The binder covers a helical stretch and neighbouring strand residues of a NIPSNAP domain-containing protein from Burkholderiaceae, a surface that mixes hydrophobic side chains with acidic and other polar ones.

Target sequence: MEHIFIELWKFKDSWKNAGVDVRTQYVENLLPALQGLLSAGIEIVAWGYNDPGMDRRADYDAFGVYRMPNRALFDEFQKAVAGSGWYDYFEHVNAGGTLVSPPDMLRQHIQLVMPGAAPGSGN

The binder, which carries every mutation, is a 118-residue nanobody that starts as: EVQLVESGGGLVQPGRSLTLSCAASGFTVSSAIMGWYRQAPGKQRELVAAIVWRAAWYADSVKGRFTISRDNAKNSIYLQMNSLRPEDTALYYCAALLLIRRRNRQYWGQGTQVTVSS

Structure prediction before any mutation:
Amino acid sequence: MEHIFIELWKFKDSWKNAGVDVRTQYVENLLPALQGLLSAGIEIVAWGYNDPGMDRRADYDAFGVYRMPNRALFDEFQKAVAGSGWYDYFEHVNAGGTLVSPPDMLRQHIQLVMPGAAPGSGN
Amino acid sequence: EVQLVESGGGLVQPGRSLTLSCAASGFTVSSAIMGWYRQAPGKQRELVAAIVWRAAWYADSVKGRFTISRDNAKNSIYLQMNSLRPEDTALYYCAALLLIRRRNRQYWGQGTQVTVSS
């Protein structure tokens, strides 16, 4: 089942102060991991910089949006990011999950169906 | 139309060198993460080297012997292969791993054969 994965990250001083050679070396180490993602069927929908003038802007510098083909890759991507040393250089938050159709989402908001609630747990 | 055309393969003795070339058309190499893959008979295709901007990665089996480079003016990438070994024998492919605006489609050349034997 397809999962959407959204990440936001913000430069830490450790990245800003590392210097070009250190940052270059870190990116070099990411290249095989990126190939692995693409070969596994993960789609990079977009990377971008977070617009500084957005209303209700998240306090992060950049975003990534991905389509994951299944739950296993959705979980493995999170572990891979954590194991890469990414969090030493970037503040980072995630959002994501399986999709809900717009009609179902609206109905569920009206009914106040909470995420993770068992079927029939409300009235 | 995206095209990748490799050249420079051949038959060489162990310890010798080759330079592979890849001419790209339909996109600019500066707008891509580029790589070289190889596939030996009966084996899976493996990433040998990759490049984005000045960042270059190499597989452990070729590190110190192979160098990937990019020439934006010629819209080309290269693989300098030194100290060649029989286990480097493979069909070598140029690839665009990630193209801006192409939805993560990977693009491959037809490959150029490198054979290292006495």
């Amino acid at each position: 089942m397809e999962h959407i994965f959204i990440e936001l990250w913000k430069f830490k001083d450790s990245w800003k102060n590392a210097g070009v050679d250190v940052r270059t070396q870190y990116v070099e180490n990411l290249l095989p991991a990126l190939q692995g993602l693409l070969s596994a069927g993960i789609e990079i929908v977009a990377w971008g910089y977070n617009d500084p003038g957005m209303d209700r802007r998240a306090d992060y510098d950049a975003f990534g949006v991905y389509r994951m083909p299944n739950r296993a890759l959705f979980d493995e991507f999170q572990k891979a990011v954590a194991g890469s040393g990414w969090y030493d250089y970037f503040e980072h938050v995630n959002a994501g999950g399986t999709l809900v159709s717009p009609p179902d989402m609206l109905r569920q908001h009206i009914q106040l169906v909470m995420p993770g609630a068992a079927p029939g747990s409300g009235n | 139309e995206v095209q990748l055309v490799e050249s420079g393969g051949g038959l060489v003795q162990p310890g010798r060198s080759l330079t592979l070339s890849c001419a790209a058309s339909g996109f600019t190499v500066s707008s891509a993460i580029m790589g070289w893959y190889r596939q030996a008979p009966g084996k899976q295709r493996e990433l040998v080297a990759a490049i984005v901007w000045r960042a270059a990665w190499y597989a452990d089996s070729v590190k110190g012997r192979f160098t990937i480079s990019r020439d934006n003016a010629k819209n080309s990438i290269y693989l300098q292969m030194n100290s060649l070994r029989p286990e480097d024998t493979a069909l070598y492919y140029c690839a665009a791993l990630l193209l801006i605006r192409r939805r993560n489609r990977q693009y491959w050349g037809q490959g150029t054969q490198v054979t290292v034997s006495s």

Residues are numbered sequentially along each chain, not by an antibody scheme. All structures and outcomes here come from computation, not from experiment.

## Variant 1

Problem: How would Ala50→Val change the interaction with the target?

Solution: It is predicted to weaken it. Ala50 in CDR2 rests against target Leu31, and with valine no reliable complex emerges. The branched side chain probably needs more room than this spot offers.

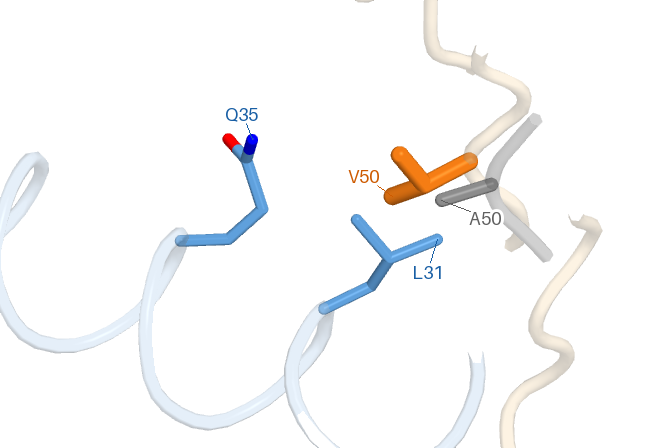
Ala50→Val near target Leu31 and Gln35, with the old side chain gray, the new one orange and target residues blue. Throughout, dashed lines are the polar contacts of just the one model drawn; the discussion ignores those that don't recur across predictions.

## Variant 2

Problem: Does Asn104→Ile hurt binding?

Solution: No, predicted binding improves greatly. Asn104 in CDR3 touches target Leu38, Glu43 and Ile44 and hydrogen-bonds to the Ile44 backbone. Isoleucine instead lies against target Ile44 and Ala46, suggesting that hydrophobic packing on this strand outweighs the hydrogen bond. Binder Arg54 and Leu97 also gain contacts with target Val20 and Leu34, respectively. This becomes the best design so far.

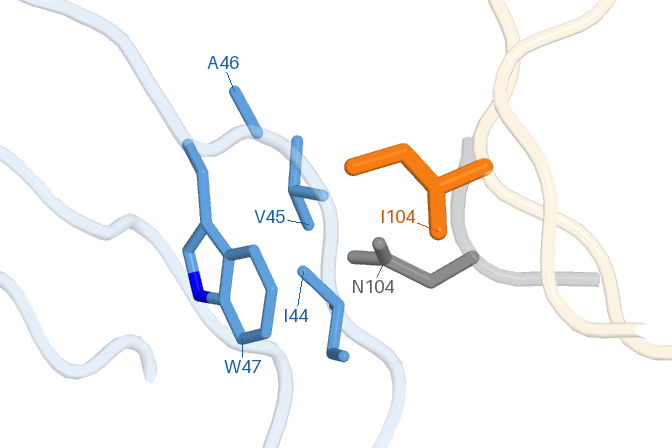
Asn104→Ile beside target Ile44, Val45, Ala46 and Trp47, with the old binder laid onto the new pose.

## Variant 3

Problem: If we introduce Ile33→Arg, should we expect the binder to improve?

Solution: No, expect a steep decline. Ile33 in CDR1 only grazes target Leu31, Leu34 and Gln35, yet arginine leaves the binder without a convincing placement. A long, charged side chain likely fits poorly beside the two leucines.

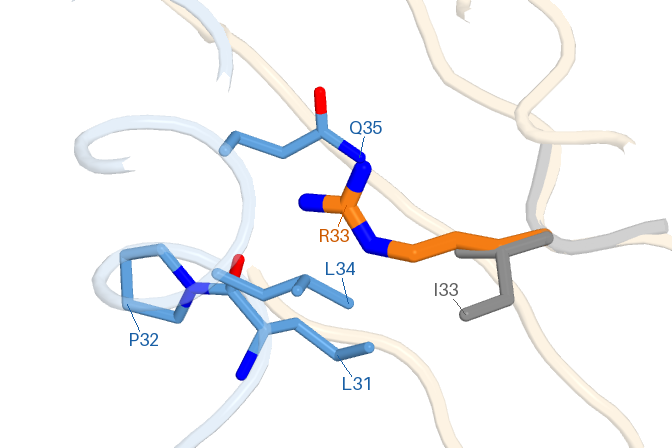
Ile33→Arg laid onto the earlier design's pose, near target Leu31, Pro32, Leu34 and Gln35.

## Variant 4

Problem: Does binding survive Leu98→Ala intact?

Solution: Yes, and it is predicted to improve. Neither residue at this CDR3 position holds a steady contact with the target, so the contacts do not explain the gain. Ala98 is carried forward alongside Ile104.

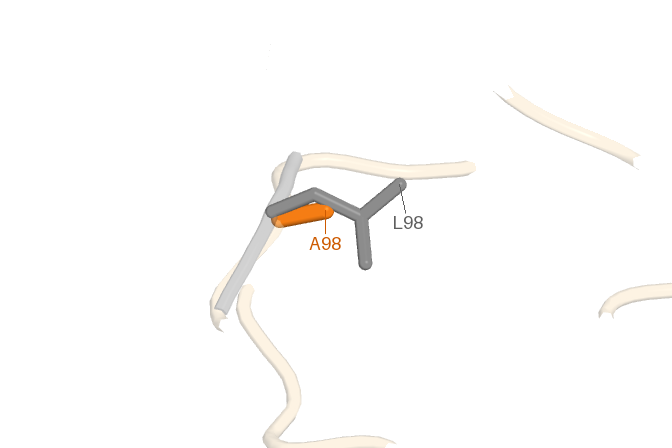
Leu98→Ala, with no target residue close enough to draw.

## Variant 5

Problem: How would Ile33→Gln change the interaction?

Solution: The modelled interaction weakens. Glutamine still brushes target Leu31 and Leu34 but loses isoleucine's faint contact with Gln35. Taken with the arginine variant, this suggests that the position prefers a nonpolar side chain.

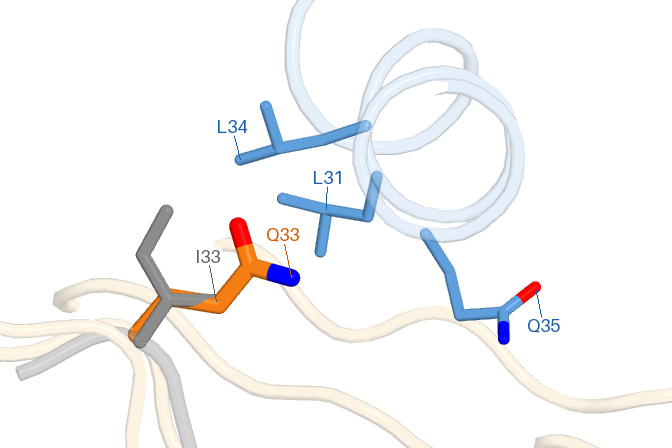
Ile33→Gln near target Leu31, Leu34 and Gln35.

## Variant 6

Problem: Does Gln106→His hurt binding?

Solution: Yes, it hurts predicted binding. Both residues at this CDR3 position hydrogen-bond to target Gln35, so the contacts offer no clear reason. The rigid ring may make that bond less comfortably than a flexible chain does.

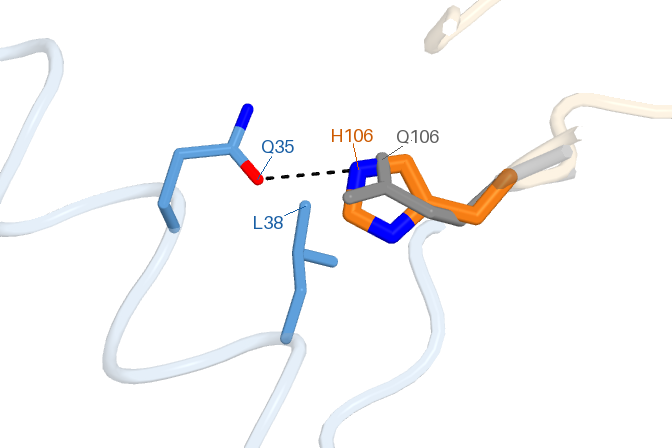
Gln106→His beside target Gln35 and Leu38.

## Variant 7

Problem: Should we expect Ala55→Gly to improve the binder?

Solution: No, expect a large decline. Ala55 in CDR2 nestles against target Val27 and Glu28, whereas the glycine variant has no dependable binding pose. Removing the methyl group probably costs packing and loosens the loop.

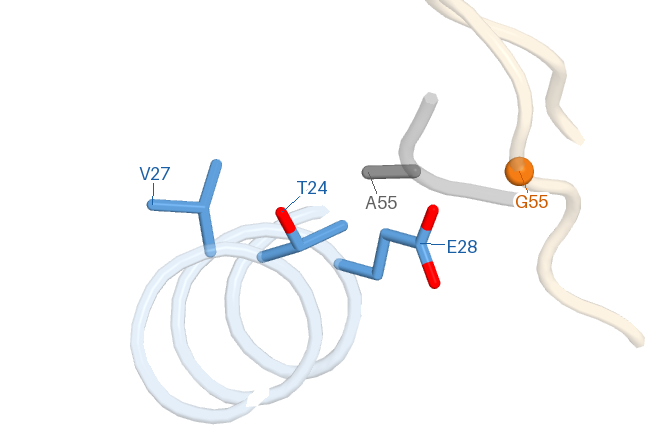
Ala55→Gly near target Thr24, Val27 and Glu28.

## Variant 8

Problem: Does binding survive Trp57→Glu intact?

Solution: No, predicted binding weakens sharply. Trp57 in CDR2 spreads across target Glu28, Leu31 and Pro32, and with glutamate the binder's placement becomes uncertain. The mutation removes a broad aromatic surface and may also repel target Glu28.

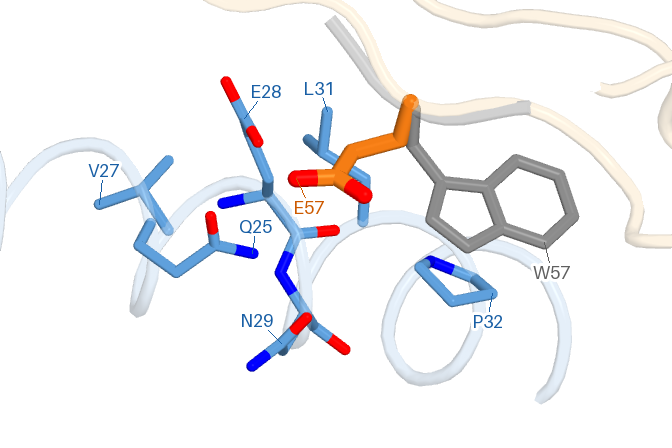
Trp57→Glu laid onto the earlier design's pose, near target residues including Glu28, Leu31 and Pro32.

## Variant 9

Problem: How would Gln106→Arg change the interaction?

Solution: It is predicted to make little difference. Arginine keeps the hydrogen bond to target Gln35, adds others to that residue's backbone and to target Ser39, and touches target Leu38. The cost of ordering and desolvating a long, charged chain may cancel these gains. The best design so far keeps Gln106.

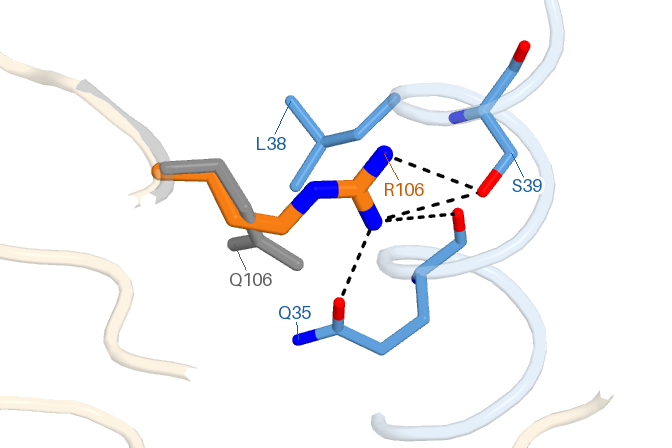
Gln106→Arg beside target Gln35, Leu38 and Ser39.

## Variant 10

Problem: Does Ala55→His hurt binding?

Solution: Yes, predicted binding suffers badly. Alanine fits against target Val27 and Glu28, but histidine yields no trustworthy complex. Its ring is probably too large to sit so close to the helix.

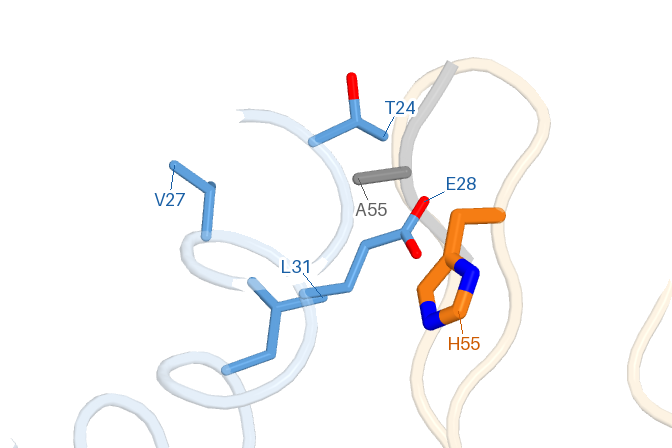
Ala55→His near target Thr24, Val27, Glu28 and Leu31.

## Variant 11

Problem: If we introduce Val52→Leu, should we expect improvement?

Solution: No, expect a large drop. Val52 in CDR2 meets target Leu31, and the leucine variant cannot be placed with confidence. Both side chains are hydrophobic, so the extra length or different branching is the likely problem.

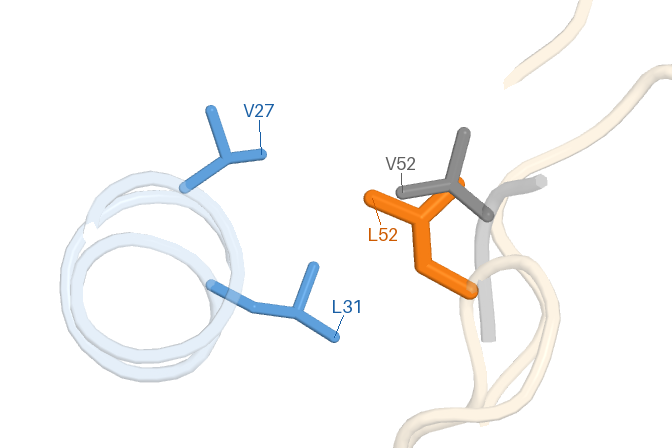
Val52→Leu beside target Val27 and Leu31.

## Variant 12

Problem: Does binding survive Arg102→Gly intact?

Solution: Yes, and computed binding improves. This CDR3 position has no lasting target contact before or after, so any explanation is tentative: glycine may let the loop bend more easily. Gly102 joins Ala98 and Ile104 in the best design so far.

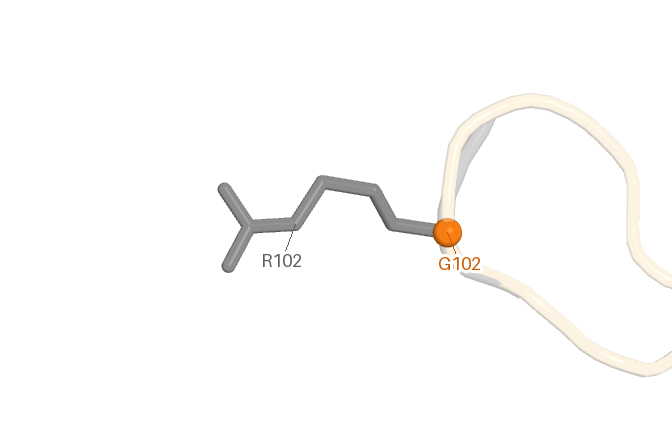
Arg102→Gly, with no target residue near enough to show.

## Variant 13

Problem: How would Leu97→Val change the interaction?

Solution: It is expected to weaken it. In the best design so far, Leu97 in CDR3 reaches target Leu34 and Leu38. Valine retains only Leu38, and seems too short to span this hydrophobic pair.

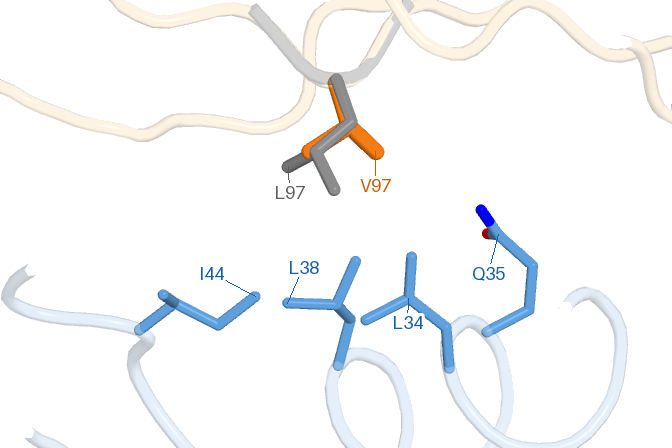
Leu97→Val near target Leu34, Gln35, Leu38 and Ile44.

## Variant 14

Problem: Does Ala56→Asp hurt binding?

Solution: Yes, modelled binding declines. The backbone of this CDR2 residue still hydrogen-bonds to target Glu28, but aspartate brings a second negative charge close by. Repulsion between the carboxylates is the likely cost.

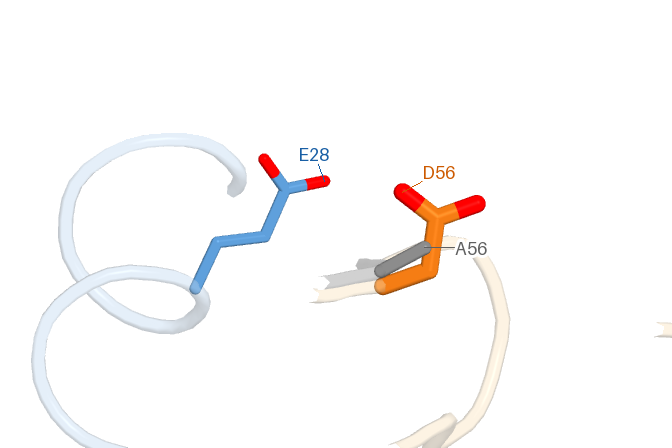
Ala56→Asp beside target Glu28.

## Variant 15

Problem: Should we expect Ile104→Gly to improve the binder?

Solution: No, expect a severe decline. Packing against target Ile44 and Ala46 gives way to a backbone-to-backbone hydrogen bond with Ile44. Binder Tyr37 and Leu97 also lose their packing against target Gln35 and Leu34, respectively. Binder Arg103 gains a salt bridge to target Glu43 but approaches the like charge of target Arg67. As with asparagine, polar contacts appear to be a poor substitute for hydrophobic ones here.

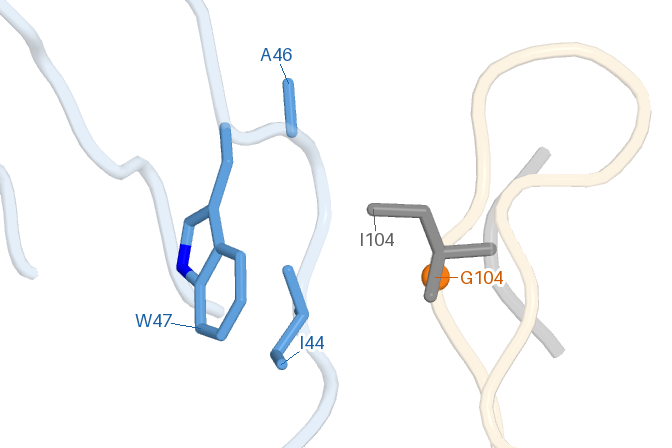
Ile104→Gly near target Ile44, Ala46 and Trp47.

## Variant 16

Problem: Does binding survive Ala55→Val intact?

Solution: No, it is predicted to weaken greatly. Valine still touches target Val27 and Glu28, but binder Trp53 loses target Val20, and binder Ala56 loses its backbone hydrogen bond to target Glu28. The added bulk probably displaces the loop. With glycine and histidine also faring poorly, alanine seems the best-matched size.

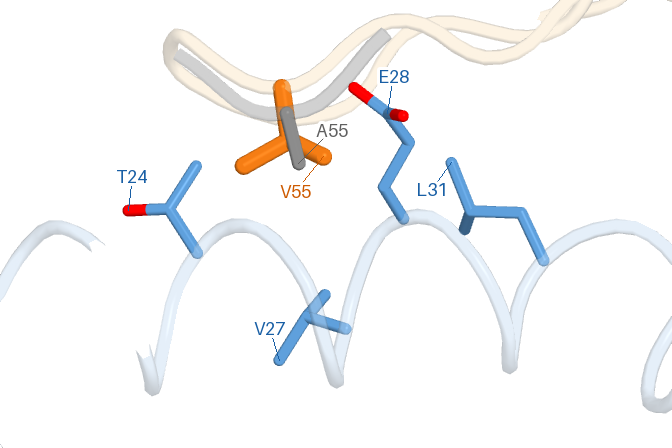
Ala55→Val near target Thr24, Val27, Glu28 and Leu31.

## What the target wants

The best design overall carries Leu98→Ala/Arg102→Gly/Asn104→Ile. Its interface is confidently modelled, and its predicted binding is far better than that of the start.

Final sequence: EVQLVESGGGLVQPGRSLTLSCAASGFTVSSAIMGWYRQAPGKQRELVAAIVWRAAWYADSVKGRFTISRDNAKNSIYLQMNSLRPEDTALYYCAALALIRGRIRQYWGQGTQVTVSS

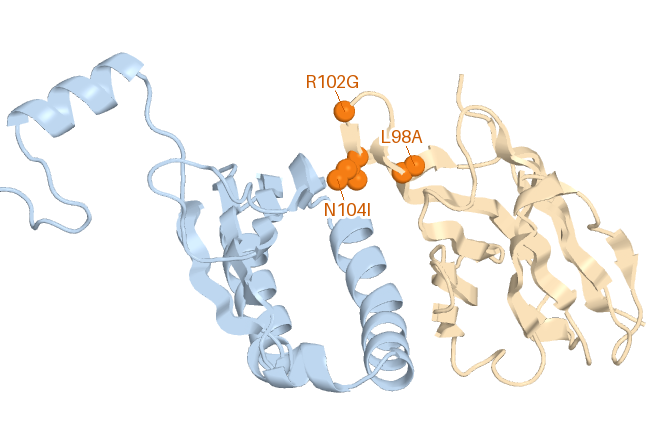
The whole final complex, with the target pale blue, the binder pale orange and side chains that differ from the start as orange spheres.

The predictions favor hydrophobic side chains with enough reach in CDR3: Ile104 against target Ile44 and Ala46, and Leu97 across target Leu34 and Leu38. In CDR2 they favor a close fit to the helix, with compact Ala50 and Val52 on target Leu31, Ala55 on target Val27 and Glu28, and aromatic Trp57 over target Glu28, Leu31 and Pro32. Nonpolar Ile33 is preferred beside this patch, and small residues do well at binder positions 98 and 102, outside the steady contacts.

Polar links complete the modelled interface: binder Tyr37 and Gln106 bond to target Gln35, the Ala56 backbone to target Glu28, and Arg105 pairs with target Glu43, although no variant tests Tyr37 or Arg105.

The predictions argue against enlarging binder positions 50, 52 or 55, shrinking 55, 97 or 104, making 33 or 104 polar, putting histidine at 106, or placing acidic side chains near target Glu28. Extra hydrogen bonds alone do not assure a predicted gain.